# Reading a nanobody interface on a GIY-YIG domain-containing protein, one side chain at a time

The target is a bacterial GIY-YIG domain-containing protein, and the binder is a nanobody. Residues are numbered sequentially along each chain as shown, not by an antibody scheme.

Target sequence: MTAPAVKRPWYVYILACSDTTFYVGITPDLVEREKKHNTGKASYYTRVRLPVKMVYAEAQPDHSSARKREMELKRWRRDRKAALVASACNLLRA

Starting nanobody, the first reference: EVQLVESGGGLVQAGDSLRLSCTASGRNTFIFLMAWFRQAPGKEREFVSVINPILGTTDYADSVRGRFSISADSAKNTVYLQMNSLKPEDTAVYYCAVSEKVEFRLLRKEEEYDHWGQGTQVTVSS

The structures here are computed, and so is the direction of every binding change; no measurement has confirmed either.

## CDR2 and CDR3: Ile54 and Phe104

Round 1 makes one change in the binder's CDR2, I54N. The modelled interface deteriorates sharply, and the reference stays as it was. In the reference, Ile54 packs against the target's Ala16, Thr20 and Phe22, while its backbone hydrogen-bonds to the target's Arg78. With Asn54, the model settles on no pose it can trust, so no new contacts can be read. A likely reason is that asparagine's polar side chain suits this largely nonpolar patch poorly.

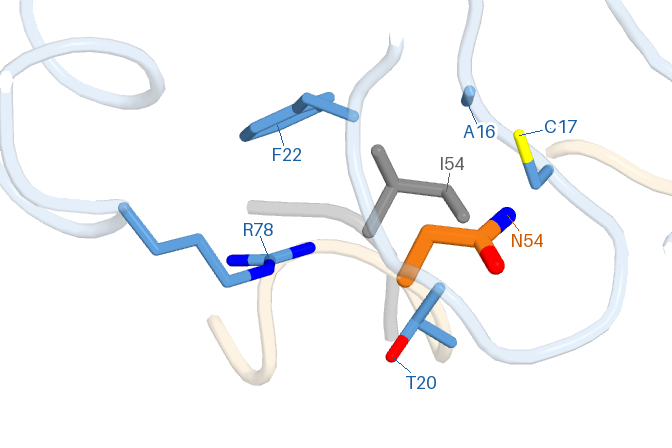
I54N, with the old side chain in gray, the new one in orange and target residues including Ala16, Thr20, Phe22 and Arg78 in blue; the variant is laid onto the earlier design's pose. In every panel, a dashed line is a polar contact in that particular model; some don't hold up in repeat predictions, and the text doesn't count them.

Round 2 turns to CDR3 with F104L. It is predicted to diminish binding greatly, so the reference is unchanged. Phe104 of the binder lies against Val55, Val85, Leu92 and Arg93 of the target. Leu104 yields no reliable pose. Leucine is also hydrophobic, but it is smaller and has no aromatic ring, which may leave this broad contact underfilled.

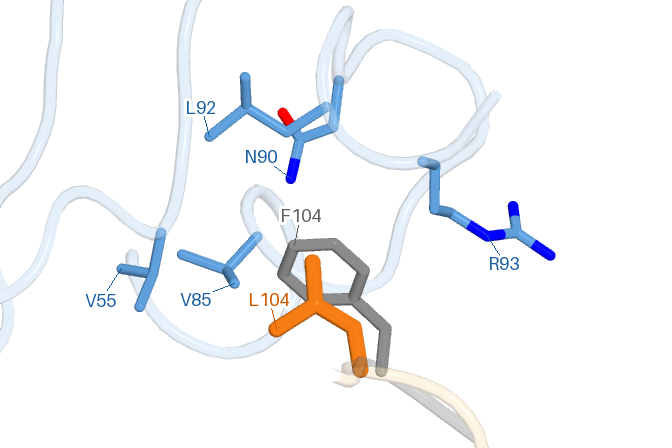
F104L beside the target's Val55, Val85, Leu92 and Arg93.

## CDR1 and CDR3: Phe32, Val102 and Phe104

Round 3 pairs F32Y in CDR1 with P53E in CDR2. Predicted binding is much weaker, and the pair is dropped. Phe32 packs on the target's Val55, whereas Pro53 makes only slight contact with Thr20 and Arg78. The placement of the new side chains is too uncertain to interpret. Tyrosine's added hydroxyl may sit poorly beside a valine, but P53E could equally be responsible.

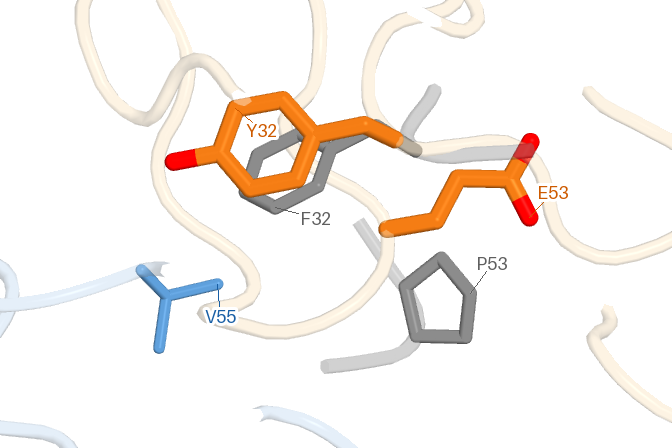
F32Y and P53E, with the target's Val55 drawn.

Round 4 combines F32L and F104A. The modelled interface again deteriorates by a large margin; neither change is kept. Phe32 loses its ring to leucine, and Phe104, with its four target contacts, shrinks to alanine. No dependable arrangement emerges for either. Lost hydrophobic bulk is a plausible cause, though the pair cannot show which position matters more.

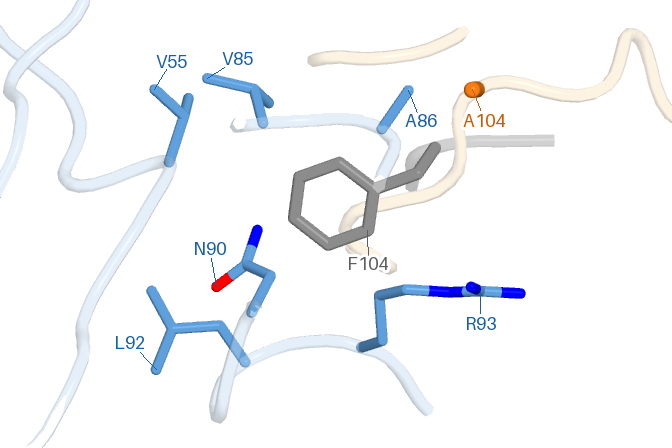
F104A near the target's Val55, Val85, Leu92 and Arg93.

Round 5 tests V102E alone, in CDR3. Predicted binding is weaker, by a clear but less drastic margin, and the reference holds. Val102 packs on the target's Lys53. Glutamate's negative charge might be expected to attract that lysine, yet the model finds no trustworthy pose for it. The contacts do not explain why the expected attraction fails to help.

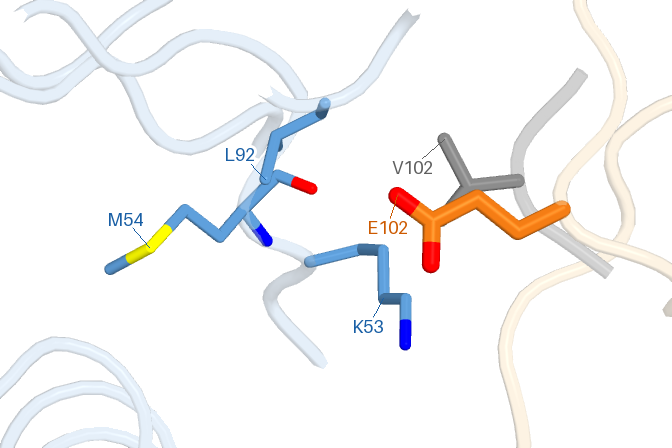
V102E close to the target's Lys53, Met54 and Leu92.

Round 6 joins N28L in CDR1 to I54G in CDR2. This is predicted to diminish binding strongly, and the reference remains. Asn28 rests on the target's Pro51; Ile54 covers Ala16, Thr20 and Phe22. The variant's pose is left unresolved. Glycine has no side chain to fill the space isoleucine occupied, a reasonable suspect, although N28L is not tested separately.

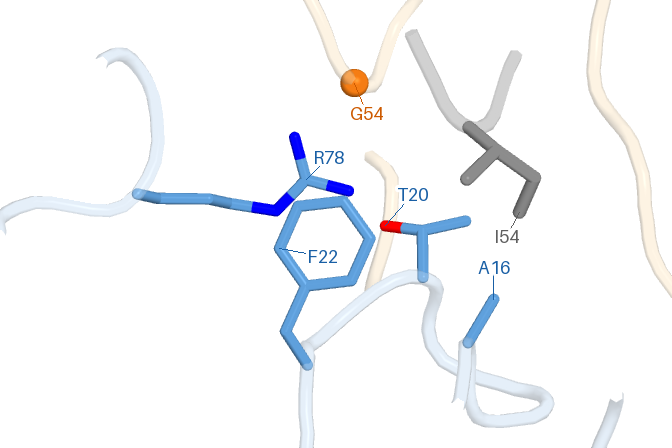
I54G beside the target's Ala16, Thr20, Phe22 and Arg78.

Round 7 changes two CDR3 residues, V102Q and F104H. Predicted binding is weaker, though not among the largest drops, and the reference stands. This time the new contacts are legible. The side chain of Gln102 hydrogen-bonds to the backbone of the target's Met54, in place of valine's packing on Lys53. His104 keeps only Arg93 of Phe104's four partners, and the binder's Ile54 loses Thr20. The new hydrogen bond probably does not repay the lost hydrophobic contact.

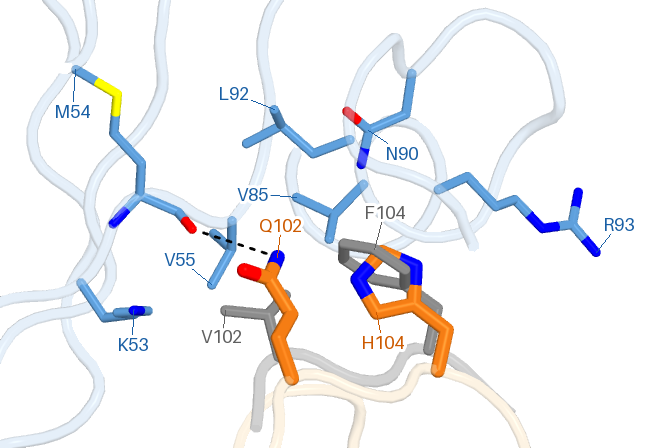
V102Q and F104H among target residues including Lys53, Met54, Val55, Val85 and Arg93.

Round 8 puts F32L together with V102I. The modelled interface deteriorates severely, so the reference carries on. Phe32 had packed on the target's Val55 and Val102 on its Lys53; neither replacement can be placed with confidence. Both new residues are hydrophobic, so polarity is no explanation. The missing aromatic ring at position 32 may matter, but the extra bulk at 102 is not ruled out.

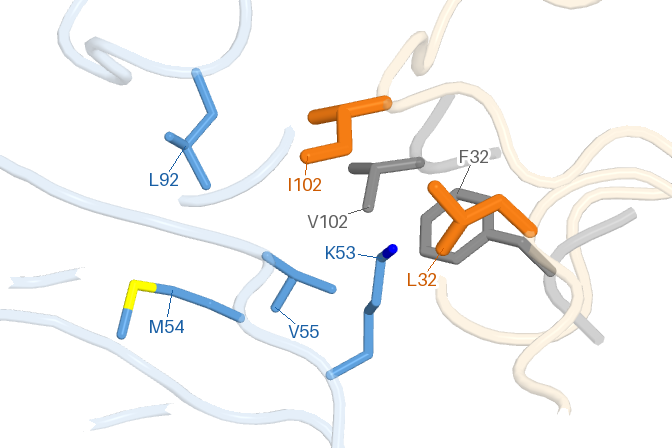
V102I and F32L near the target's Lys53, Met54, Val55 and Leu92.

Round 9 returns to CDR3 with F104I alone. It is predicted to cut binding heavily, and the change is not adopted. Isoleucine replaces the phenylalanine that touches the target's Val55, Val85, Leu92 and Arg93, and again the pose is not dependable. Like leucine, it is hydrophobic but smaller and not aromatic, so being greasy is apparently not enough here.

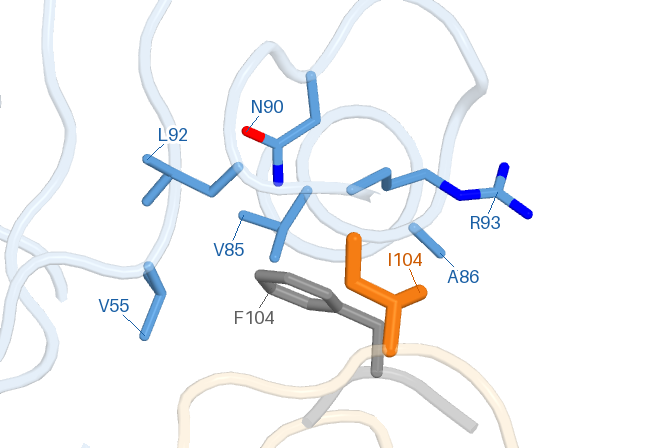
F104I against the target's Val55, Val85, Leu92 and Arg93.

Round 10 brings F32R and F104W together. Predicted binding is far weaker, and the reference persists. Phe32's partner is the target's Val55, a poor match for a charged arginine; Phe104's partners now face a larger aromatic ring. The model offers no credible view of the result. The arginine is an obvious concern, with Lys53 also nearby, but tryptophan's own effect stays unknown.

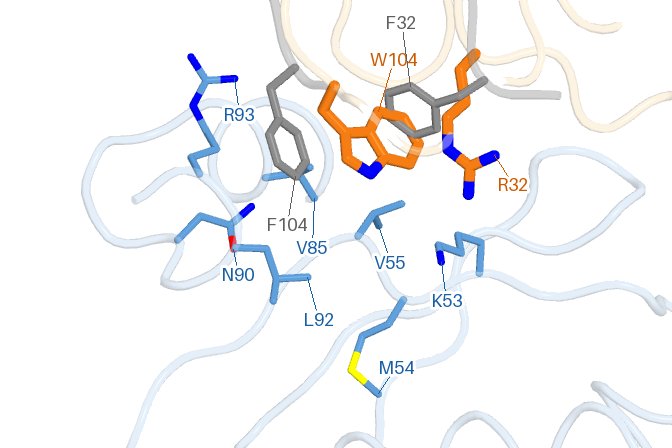
F32R and F104W with target residues including Lys53, Val55, Val85, Leu92 and Arg93.

## CDR2 and CDR1: Leu55, Asn28, Phe30 and Ile54

Round 11 makes the single CDR2 change L55F. The modelled interface deteriorates plainly, and leucine stays in the reference. Both Leu55 and Phe55 pack on the target's Ala82 and Val85, so the listed contacts do not account for the drop. The larger ring may simply fit less comfortably than leucine, but that is only a guess.

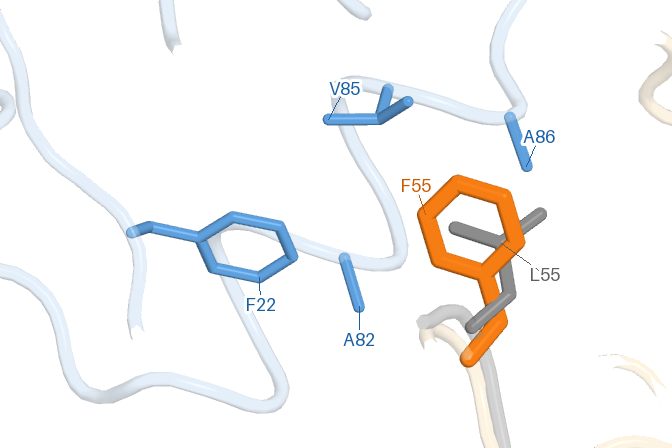
L55F against the target's Phe22, Ala82, Val85 and Ala86.

Round 12 alters CDR1 twice, with N28F and F30Q. Predicted binding falls a long way, and both changes are set aside. Asn28 sits on the target's Pro51, while Phe30 spreads over Ala16, Pro51, Val52 and Lys53. No new contacts can be assigned with confidence. Polar glutamine is a weak substitute for an aromatic ring on this surface, though N28F may contribute too.

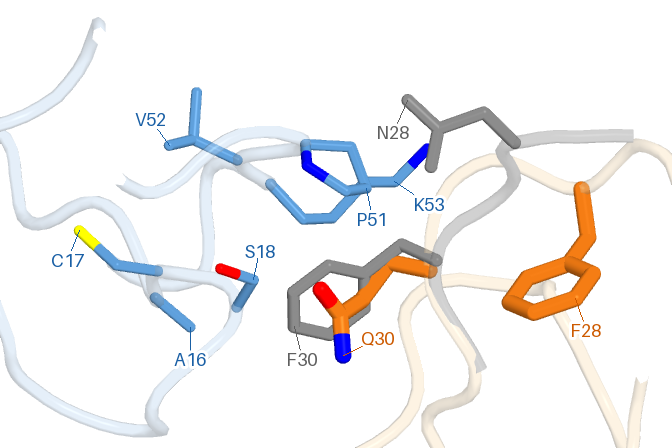
N28F and F30Q near the target's Ala16, Pro51, Val52 and Lys53, with the variant laid onto the earlier design's pose.

Round 13 isolates position 30 with F30W. It is predicted to diminish binding by a large margin, so Phe30 remains in the reference. Its contacts with the target's Ala16, Pro51, Val52 and Lys53 give way to an uncertain pose. Tryptophan is aromatic too, which suggests that its greater size is the difficulty.

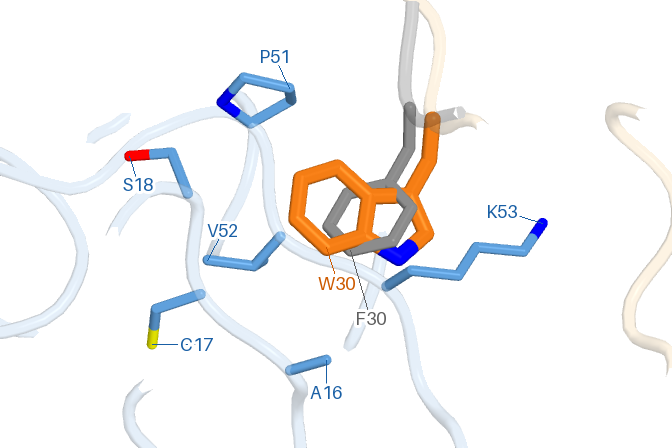
F30W beside the target's Ala16, Pro51, Val52 and Lys53.

Round 14 pairs N28S in CDR1 with I54Q in CDR2. The modelled interface worsens greatly, and the reference is kept. Asn28 had touched the target's Pro51, and Ile54 had packed on Ala16, Thr20 and Phe22. The replacements have no settled position. Glutamine is longer than asparagine but still polar, a probable mismatch for this patch; the share due to N28S is unknown.

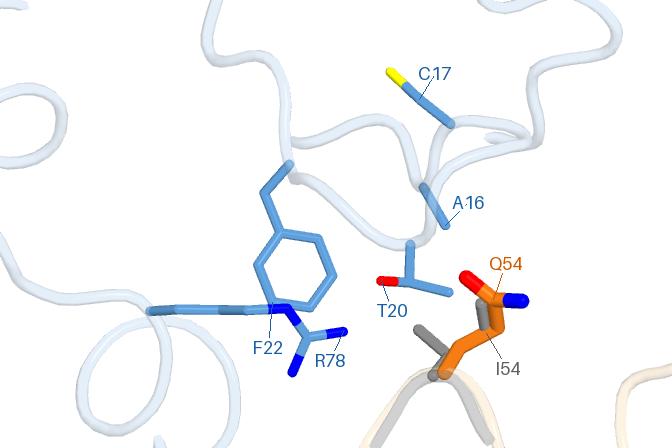
I54Q among the target's Ala16, Thr20, Phe22 and Arg78.

## The CDR2 rim and CDR1: Pro53, Thr29 and Gly56

Round 15 makes one CDR2 change, P53R. The modelled interface improves clearly, and Arg53 enters the reference. Pro53 brushes the target's Thr20 and Arg78; Arg53 lightly touches Ser18 and Thr20 instead. Elsewhere, the binder's Phe30 gains contact with the target's Cys17. Arginine's long, polar side chain may suit the serine and threonine, but such slight contacts explain the gain only in part.

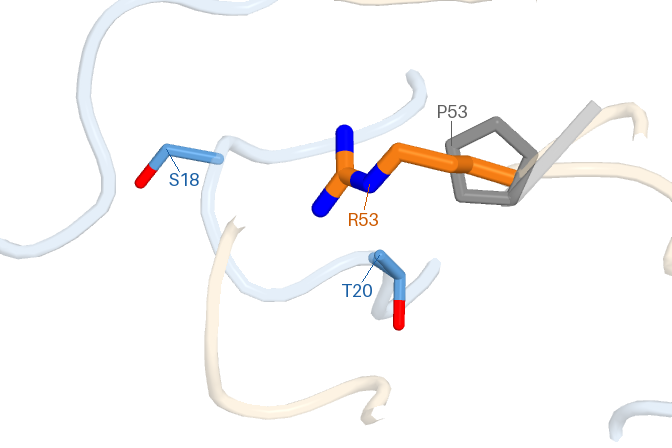
P53R near the target's Ser18 and Thr20.

Round 16 tries T29S in CDR1 on that new reference. Predicted binding is essentially unchanged, and Thr29 stays. Threonine and serine each make only marginal contact with the target's Pro51. Removing one methyl group from so peripheral a spot would be expected to matter little.

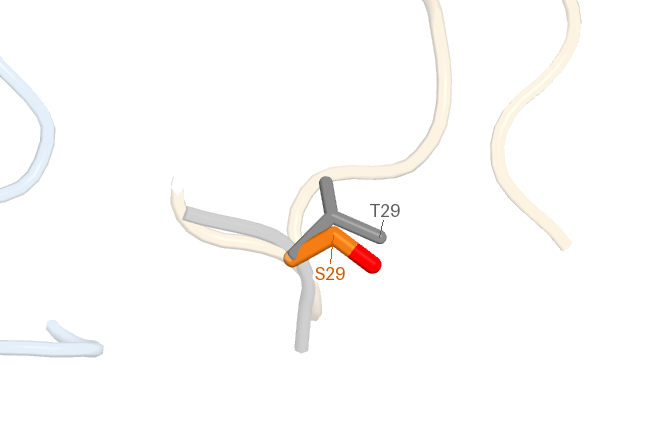
T29S, with no target residue close enough to be drawn.

Round 17 combines T29V in CDR1 with G56R in CDR2. Together they are predicted to boost binding greatly, and both join the reference. Val29 still only grazes the target's Pro51. Gly56 had no steady target contact, whereas Arg56 hydrogen-bonds with Thr20 and packs on Arg78, despite the like charges being close. The binder's Phe32 also gains contact with Lys53. Arg56's new contacts probably help, but T29V is not tested alone, so the credit remains shared.

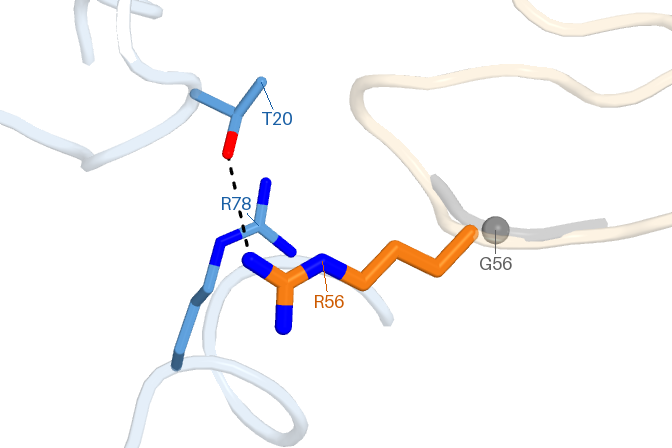
G56R with the target's Thr20 and Arg78.

That last reference is the overall best. It carries P53R, T29V and G56R, and its predicted binding is far stronger than the starting design's.

Final nanobody: EVQLVESGGGLVQAGDSLRLSCTASGRNVFIFLMAWFRQAPGKEREFVSVINRILRTTDYADSVRGRFSISADSAKNTVYLQMNSLKPEDTAVYYCAVSEKVEFRLLRKEEEYDHWGQGTQVTVSS

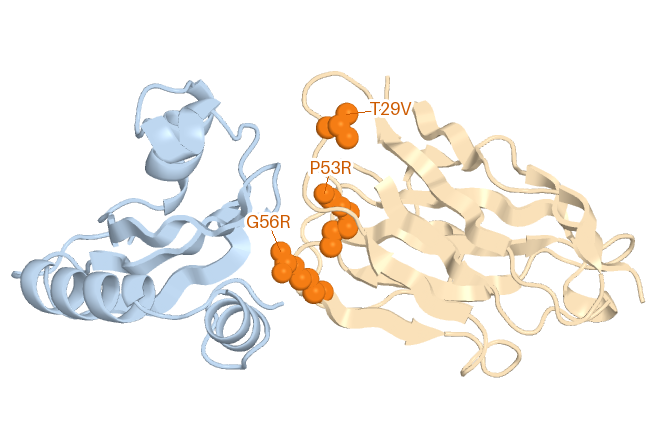
The whole final complex, with the target in pale blue, the binder in pale orange and the side chains that differ from the start as orange spheres.

## What this target wants from a binder

The predictions favor keeping a hydrophobic core and adding reach at its edge. At position 54, isoleucine suits the target's Ala16, Thr20 and Phe22; asparagine fails alone in the model, and glycine and glutamine fail in pairs. Position 104 favors phenylalanine against Val55, Val85, Leu92 and Arg93. Leucine and isoleucine each fall short alone, while alanine, histidine and tryptophan were tried only in company.

Phenylalanine is also favored at 30, where tryptophan alone does badly, and leucine at 55, where phenylalanine does worse. At 102, valine on Lys53 is preferred to glutamate; glutamine and isoleucine are less certain because they came with other changes. Phe32 looks worth keeping beside Val55, but every alternative there had a partner. The same caution covers Asn28.

The rim is more open to change. Arginine at 53 is favored on its own, and arginine at 56 looks promising beside Thr20, though its gain is shared with valine at 29. Serine at 29 makes no real difference. The modelled advice is to avoid polar or undersized replacements in the core, to be wary of extra bulk there, and to look for new contacts around its edge.